# Mutations in a nanobody against a MurR/RpiR family regulator

The target was a MurR/RpiR family transcriptional regulator from Bacillota.

Target sequence: MQIIKTSVIENIKHNFEELFPAEKKTAQYILDHLEEVTLLNISQLAKKAHASEASIVRMAKHLGYNGFFQMRLLLSNDVA

Starting nanobody (VHH), numbered sequentially along the chain: EVQLVESGGGVVQPGGSLRLSCAASGFTSSILAMYWYRQAAGIERELIASIDDEGDQKYVDSVKGRFTISRDNSENTMYLQMNSLRAEDTGLYYCAADELGPEYDSLSYWGQGTLVTVSS

Predicted structure:
Amino acid sequence: MQIIKTSVIENIKHNFEELFPAEKKTAQYILDHLEEVTLLNISQLAKKAHASEASIVRMAKHLGYNGFFQMRLLLSNDVA
Amino acid sequence: EVQLVESGGGVVQPGGSLRLSCAASGFTSSILAMYWYRQAAGIERELIASIDDEGDQKYVDSVKGRFTISRDNSENTMYLQMNSLRAEDTGLYYCAADELGPEYDSLSYWGQGTLVTVSS
Repeated sequence: MQIIKTSVIENIKHNFEELFPAEKKTAQYILDHLEEVTLLNISQLAKKAHASEASIVRMAKHLGYNGFFQMRLLLSNDVA
Repeated sequence: EVQLVESGGGVVQPGGSLRLSCAASGFTSSILAMYWYRQAAGIERELIASIDDEGDQKYVDSVKGRFTISRDNSENTMYLQMNSLRAEDTGLYYCAADELGPEYDSLSYWGQGTLVTVSS
């Protein structure tokens, strides 16, 4: 069985309804500002999405990433 | 040292109630979320309830309306109130927590488990 590598964008869309409310705020911001998010650090993203840094890390974990930096790196690959 | 210590398990008849506790200590960063898992014999461990750091709760369908997860901010303790227990609820119940890591990763911790037996 091969593991299908899903883009961050597709992963967010497929799992959106299963995210906690605070996680949905960041998830929606990412979908709406793809290129910008690849350039933000976690503090900047938290401020712009009106979310906590904790909720961003929690969202990334729930989407299957180990944290913010892995998720952003993969998003950058998807956007490039 | 991070520790999660479960308590409150025991033997109860069908239809009965139990309240599990998970005492959390040793965390040096924010706790992102806490979870209850259960493991019946011969089955993989399953997530049954979670509570995030904003107090929002999630449950699997098999426990909705019967189980309630909660957190006591003053004692850093999580609870699982289990009502209307069924034989199918028998298993080891584990507390788990995710901590915010220093590189914005998630660090996971597990307790040892507390046994719940539902039998006539």

Every structure here was computed rather than measured, so each effect on binding is a prediction.

## Step 1: E54->L

The nanobody mutation E54->L, in CDR2, left predicted affinity about where it was. The glutamate had only grazed target A22, and the leucine made similarly marginal contact with target A22 and R58. Nearby, binder K58 picked up packing against target E18. Neither side chain at position 54 was much engaged in this background, which may be why trading a charge for a hydrophobe mattered so little. The starting design remained the running best.

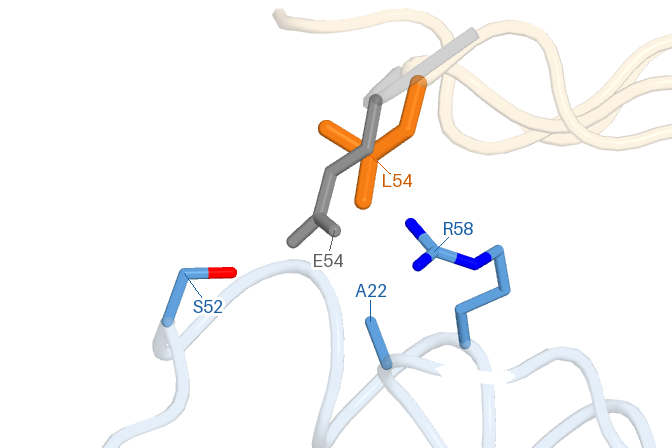
E54->L beside target A22, S52 and R58, with the old side chain in gray, the new one in orange and target residues in blue. These views use one predicted model apiece and draw its polar contacts as dashes; the discussion ignores those that don't recur across predictions.

## Step 2: K58->V

With K58->V, also in CDR2, the design scored far below the running best. The lysine had lain against target F20, whereas the valine variant could not be placed on the target with confidence, leaving no new contacts to compare. Lysine's long aliphatic stem can cover an aromatic ring, and a short, branched valine plausibly lacked the reach. The binder kept K58.

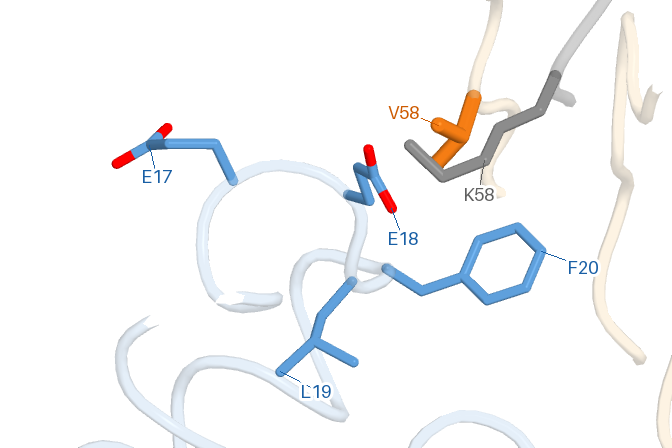
K58->V with target E17, E18, L19 and F20.

## Step 3: D52->S

The CDR2 mutation D52->S was predicted to stabilize the complex. The aspartate had packed against target F20 and R58 and formed a salt bridge with that arginine. Serine gave up the salt bridge but held both packing contacts, and binder K58 gained contact with target E18.

Binder D53, E54 and D56 already made this loop very acidic, so a small neutral residue may have eased repulsion within it or been cheaper to bury beside a phenyl ring. D52->S was carried forward in the new running best.

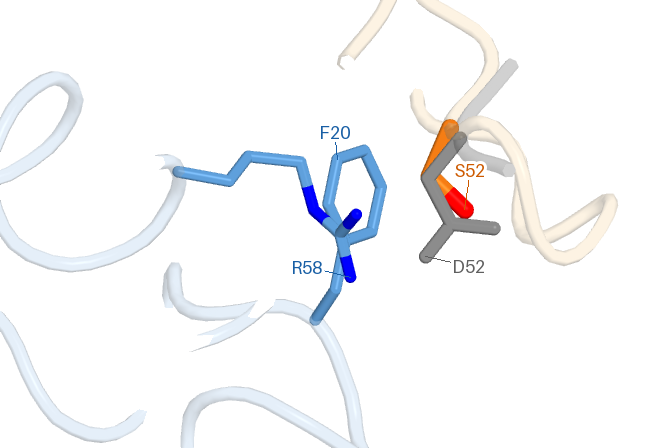
D52->S next to target F20 and R58.

## Step 4: D56->S

Predicted affinity fell when the same exchange was made farther along CDR2, as D56->S. The aspartate had rested against target F20 and P21, while serine reached only F20. Over in CDR3, the salt bridge between binder D98 and target K61 also disappeared. Reduced coverage of the proline could account for part of the cost, although the local contacts did not explain the change in the other loop. D56 stayed.

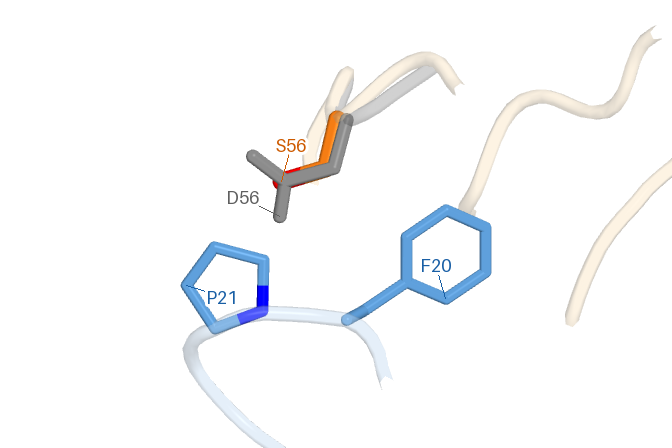
D56->S alongside target F20 and P21.

## Step 5: Y104->H

In CDR3, Y104->H scored below the running best. The tyrosine had packed against target I42, E53 and V57, hydrogen-bonded to E53, and made a backbone-to-backbone hydrogen bond with target F68. Histidine preserved only the I42 contact and the backbone bond. The main chain thus stayed attached, but the smaller, more polar ring apparently could not span this largely hydrophobic patch. The mutation was dropped.

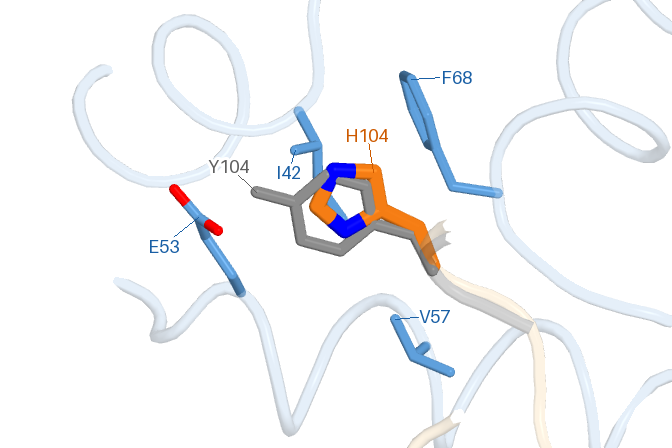
Y104->H among target I42, E53, V57 and F68.

## Step 6: D105->R

Reversing a CDR3 charge with D105->R raised predicted affinity. Both aspartate and arginine merely brushed target V57, N66 and G67, so the differences lay elsewhere. Binder E103 gained packing against target F69 and binder K58 against target L19, while binder Y104 stopped packing against target E53.

No direct arginine contact explained the gain. One possibility is that a positive charge in this acidic loop helped its neighbors settle against the target. The running best now carried D52->S + D105->R.

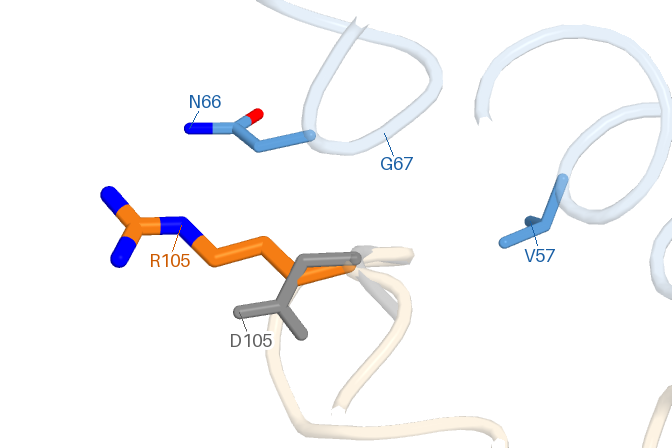
D105->R near target V57, N66 and G67.

## Step 7: E54->F

Back in CDR2, E54->F was predicted to destabilize the complex severely. In the running best, binder E54 by now formed a salt bridge with target R58, a residue that phenylalanine hardly touched. Packing was also lost between binder D98 and target K61 and between binder E103 and target F69. A new backbone hydrogen bond from binder L32 to target R58 did not compensate.

Leucine had been tolerated here in step 1, when the glutamate had no salt bridge to lose. That suggests the value of the position depended on its background, though the ring's bulk may also have hurt. E54 was retained.

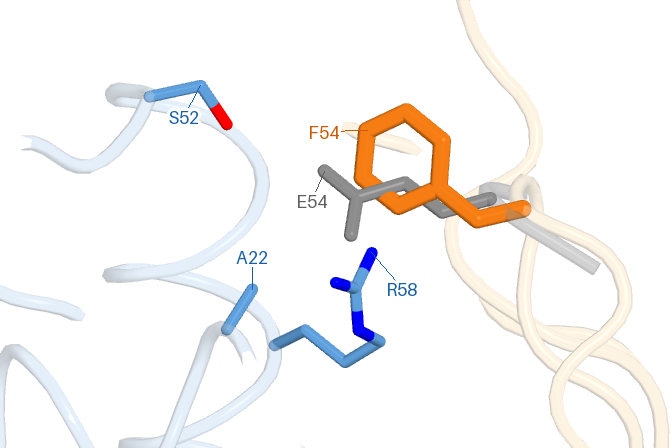
E54->F with target A22, S52 and R58.

## Step 8: D53->A

Trimming the adjacent CDR2 residue with D53->A lowered predicted affinity. The aspartate had made its own salt bridge to target R58, and alanine left only a glancing contact. Binder S52 also lost its packing against that arginine, although the backbone hydrogen bond from binder L32 appeared again. A guanidinium group can engage more than one carboxylate, and binder E54 alone seemed unable to do the work of the pair. The running best was unchanged.

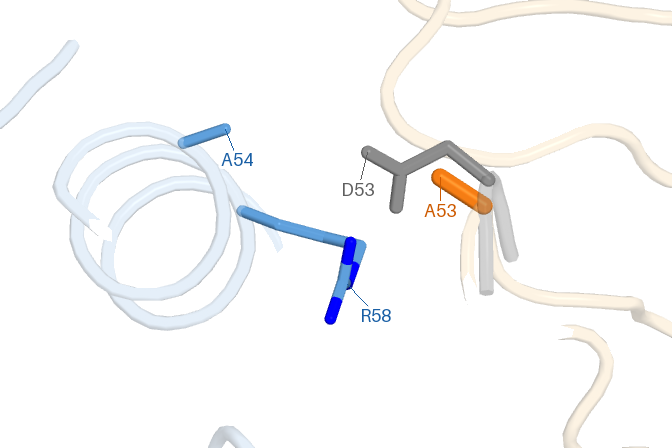
D53->A beside target A54 and R58.

## Step 9: L32->V

The CDR1 mutation L32->V scored far below the running best. Leucine had stretched across target A54, V57 and R58, along one face of a helix. Valine packed only against A54, with a backbone hydrogen bond to R58.

The surroundings shifted too: binder A33 met target R58, binder E54 hydrogen-bonded to target S52, and binder Y104 lost its hydrogen bond to target E53. Hydrophobic character alone was apparently not enough without leucine's length, and L32 was kept.

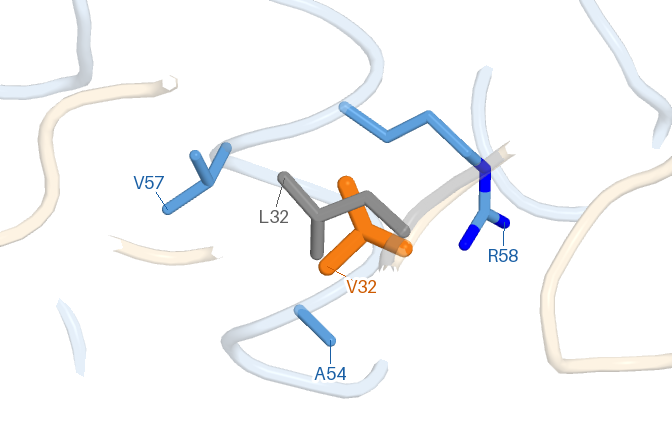
L32->V against target A54, V57 and R58.

## Step 10: E54->R

Predicted affinity fell sharply with E54->R in CDR2. The glutamate had been paired with target R58, and the arginine variant gave no reliable binding arrangement from which to read contacts. The likely trouble was that it removed a salt bridge and put a positive charge beside the target's arginine in one move. As with phenylalanine, the result pointed to a need for the acid once that pairing had formed. The mutation was discarded.

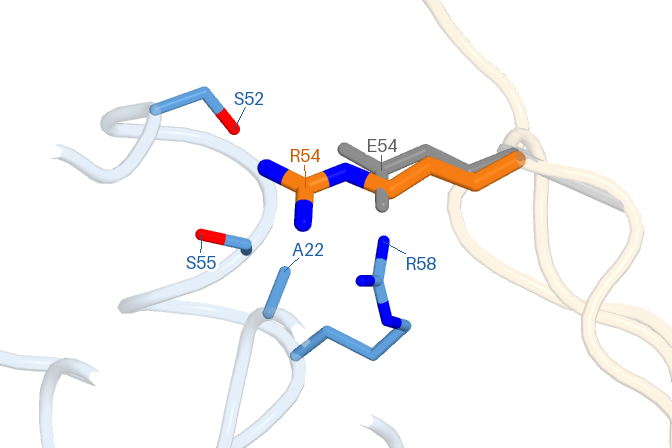
E54->R laid onto the earlier design's pose, with target A22, S52, S55 and R58.

## Step 11: Y104->V

Y104->V in CDR3 was predicted to destabilize the complex greatly. Tyrosine had covered target I42, V57 and F69, with a hydrogen bond to target E53 and the main-chain bond to target F68. With valine, the nanobody's position on the target became uncertain. Taken with the milder loss for histidine, this suggested that the site favored a large ring, partly tolerated a smaller one, and was poorly served by a short aliphatic group. Y104 remained.

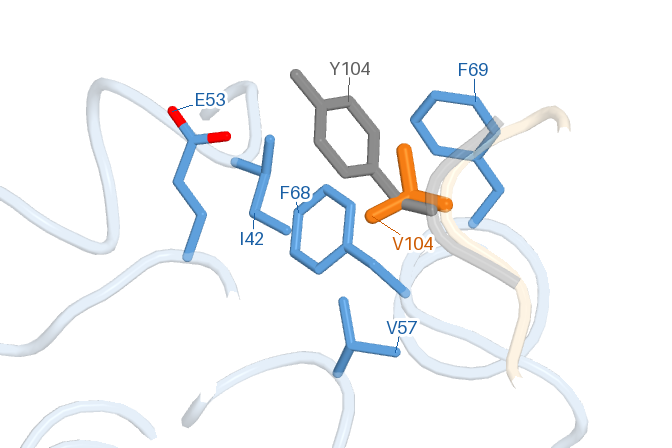
Y104->V among target I42, E53, V57, F68 and F69.

## Step 12: S30->I

The variant with S30->I in CDR1 scored above the running best. Serine had made no persistent contact with the target, while isoleucine just reached target A54, which binder L32 also contacted. It may have extended that hydrophobic patch or influenced the shape of the loop, but so light a touch did not fully explain the gain. S30->I joined D52->S + D105->R in the running best.

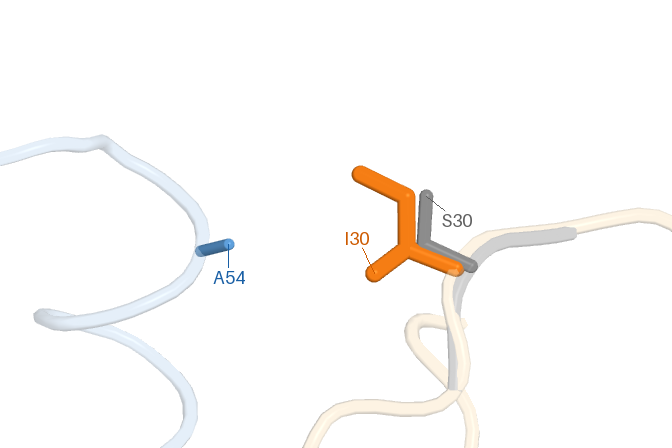
S30->I near target A54.

## Step 13: R105->H

Replacing the CDR3 arginine through R105->H made predicted affinity fall. Histidine actually packed against target N66, whereas arginine had only skimmed target V57, N66 and G67. However, the contact between binder E103 and target F69, which had arrived with the arginine, was lost. This fitted the idea that arginine outdid both aspartate and histidine indirectly, through its charge or its effect on the loop. R105 was kept.

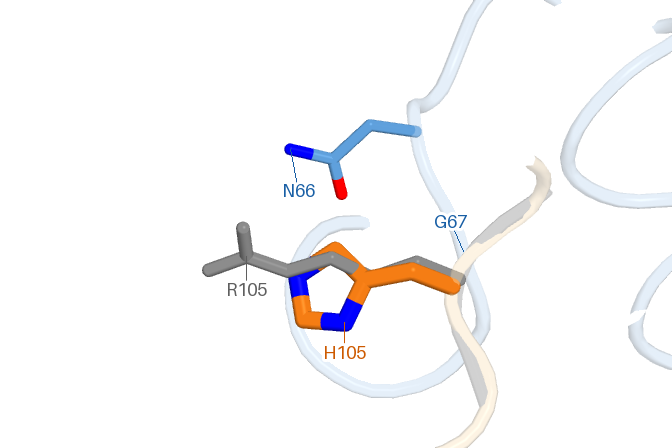
R105->H beside target N66 and G67.

## Step 14: E103->Q

E103->Q, in the same loop, scored about level with the running best. Glutamate had packed against target F69, and the similarly sized glutamine touched it only lightly. The negative charge therefore seemed dispensable. The result also argued against leaning too hard on the F69 contact to explain other steps, since loosening it here had no evident cost. The running best retained E103.

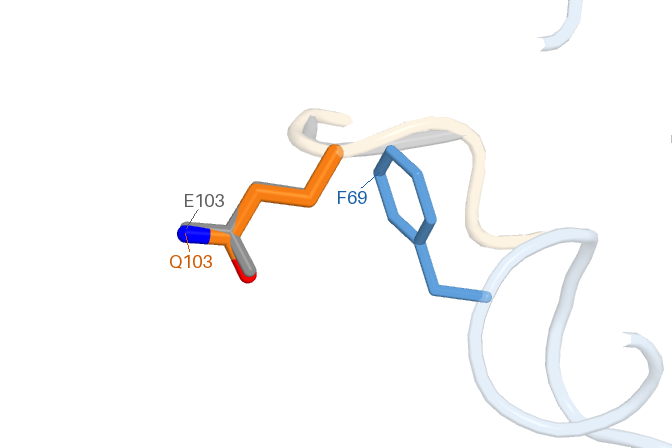
E103->Q next to target F69.

## Step 15: L32->Q

In CDR1, L32->Q was predicted to destabilize the complex. Glutamine preserved leucine's packing against target V57 and R58, but replaced the packing against target A54 with a hydrogen bond to its backbone. Binder E103 also came away from target F69.

The penalty was milder than valine's had been, as might be expected if glutamine supplied the reach but put a polar amide where a nonpolar surface was preferred. Leucine stayed in place.

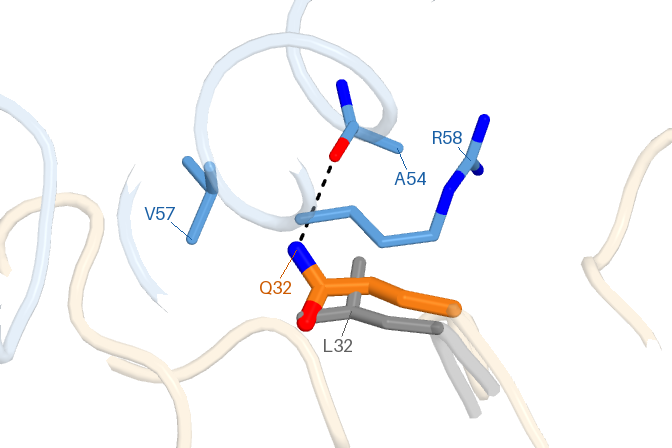
L32->Q with target A54, V57 and R58.

## Step 16: D56->R

The CDR2 charge reversal D56->R brought a large fall in predicted affinity. Arginine packed against target F20 and P21 just as aspartate had, so the contacts did not explain the loss. Since neutral serine had also hurt, though less, charge is a reasonable suspect: this loop faced target R58 and may have benefited from an acid at this position. Arginine's bulk could have added to the cost. The mutation was not kept.

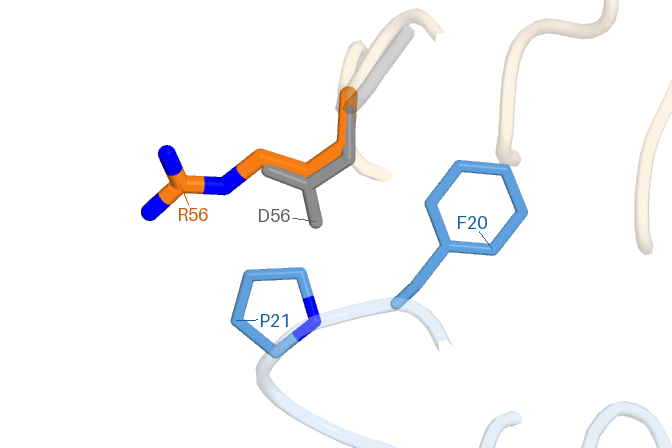
D56->R alongside target F20 and P21.

## The final design: S30->I + D52->S + D105->R

The best design overall carried S30->I + D52->S + D105->R, one mutation in each CDR. It scored far above the starting nanobody, and its interface was predicted with confidence.

Final sequence: EVQLVESGGGVVQPGGSLRLSCAASGFTSIILAMYWYRQAAGIERELIASISDEGDQKYVDSVKGRFTISRDNSENTMYLQMNSLRAEDTGLYYCAADELGPEYRSLSYWGQGTLVTVSS

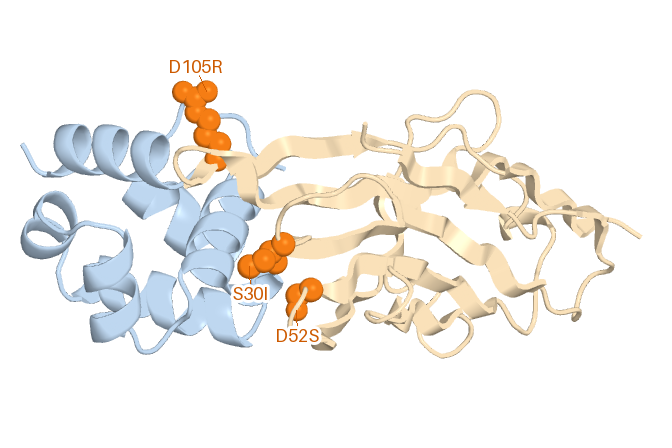
The whole final complex, with the target in pale blue, the binder in pale orange and the side chains that differ from the start as orange spheres.

## What the predictions favored against this target

Around target R58, the predictions favored acids at binder positions 53 and 54, both forming salt bridges, with a small neutral serine at 52. The neighboring target surface was best served by binder D56 against F20 and P21, and by the long binder K58, which finally packed against target E18 and F20 and hydrogen-bonded to the E18 backbone.

The nonpolar surface around target V57 called for reach: leucine at binder position 32 and a full tyrosine ring at 104, the latter also covering target I42 and F69. At the margins, binder I30 and R105 were preferred despite little direct contact, and position 103 accepted either glutamate or glutamine. The remaining contacts joined binder Y35 to target H62, binder D98 to target K61, binder L100 to target V57, and binder S106 to target K61 and N66, but these positions were never varied.

The predictions disfavored smaller side chains at binder positions 32, 58 and 104, a polar one at 32, removal of the acids at 53 and 56 or of a salt-bridged E54, and especially arginine at 54 or 56.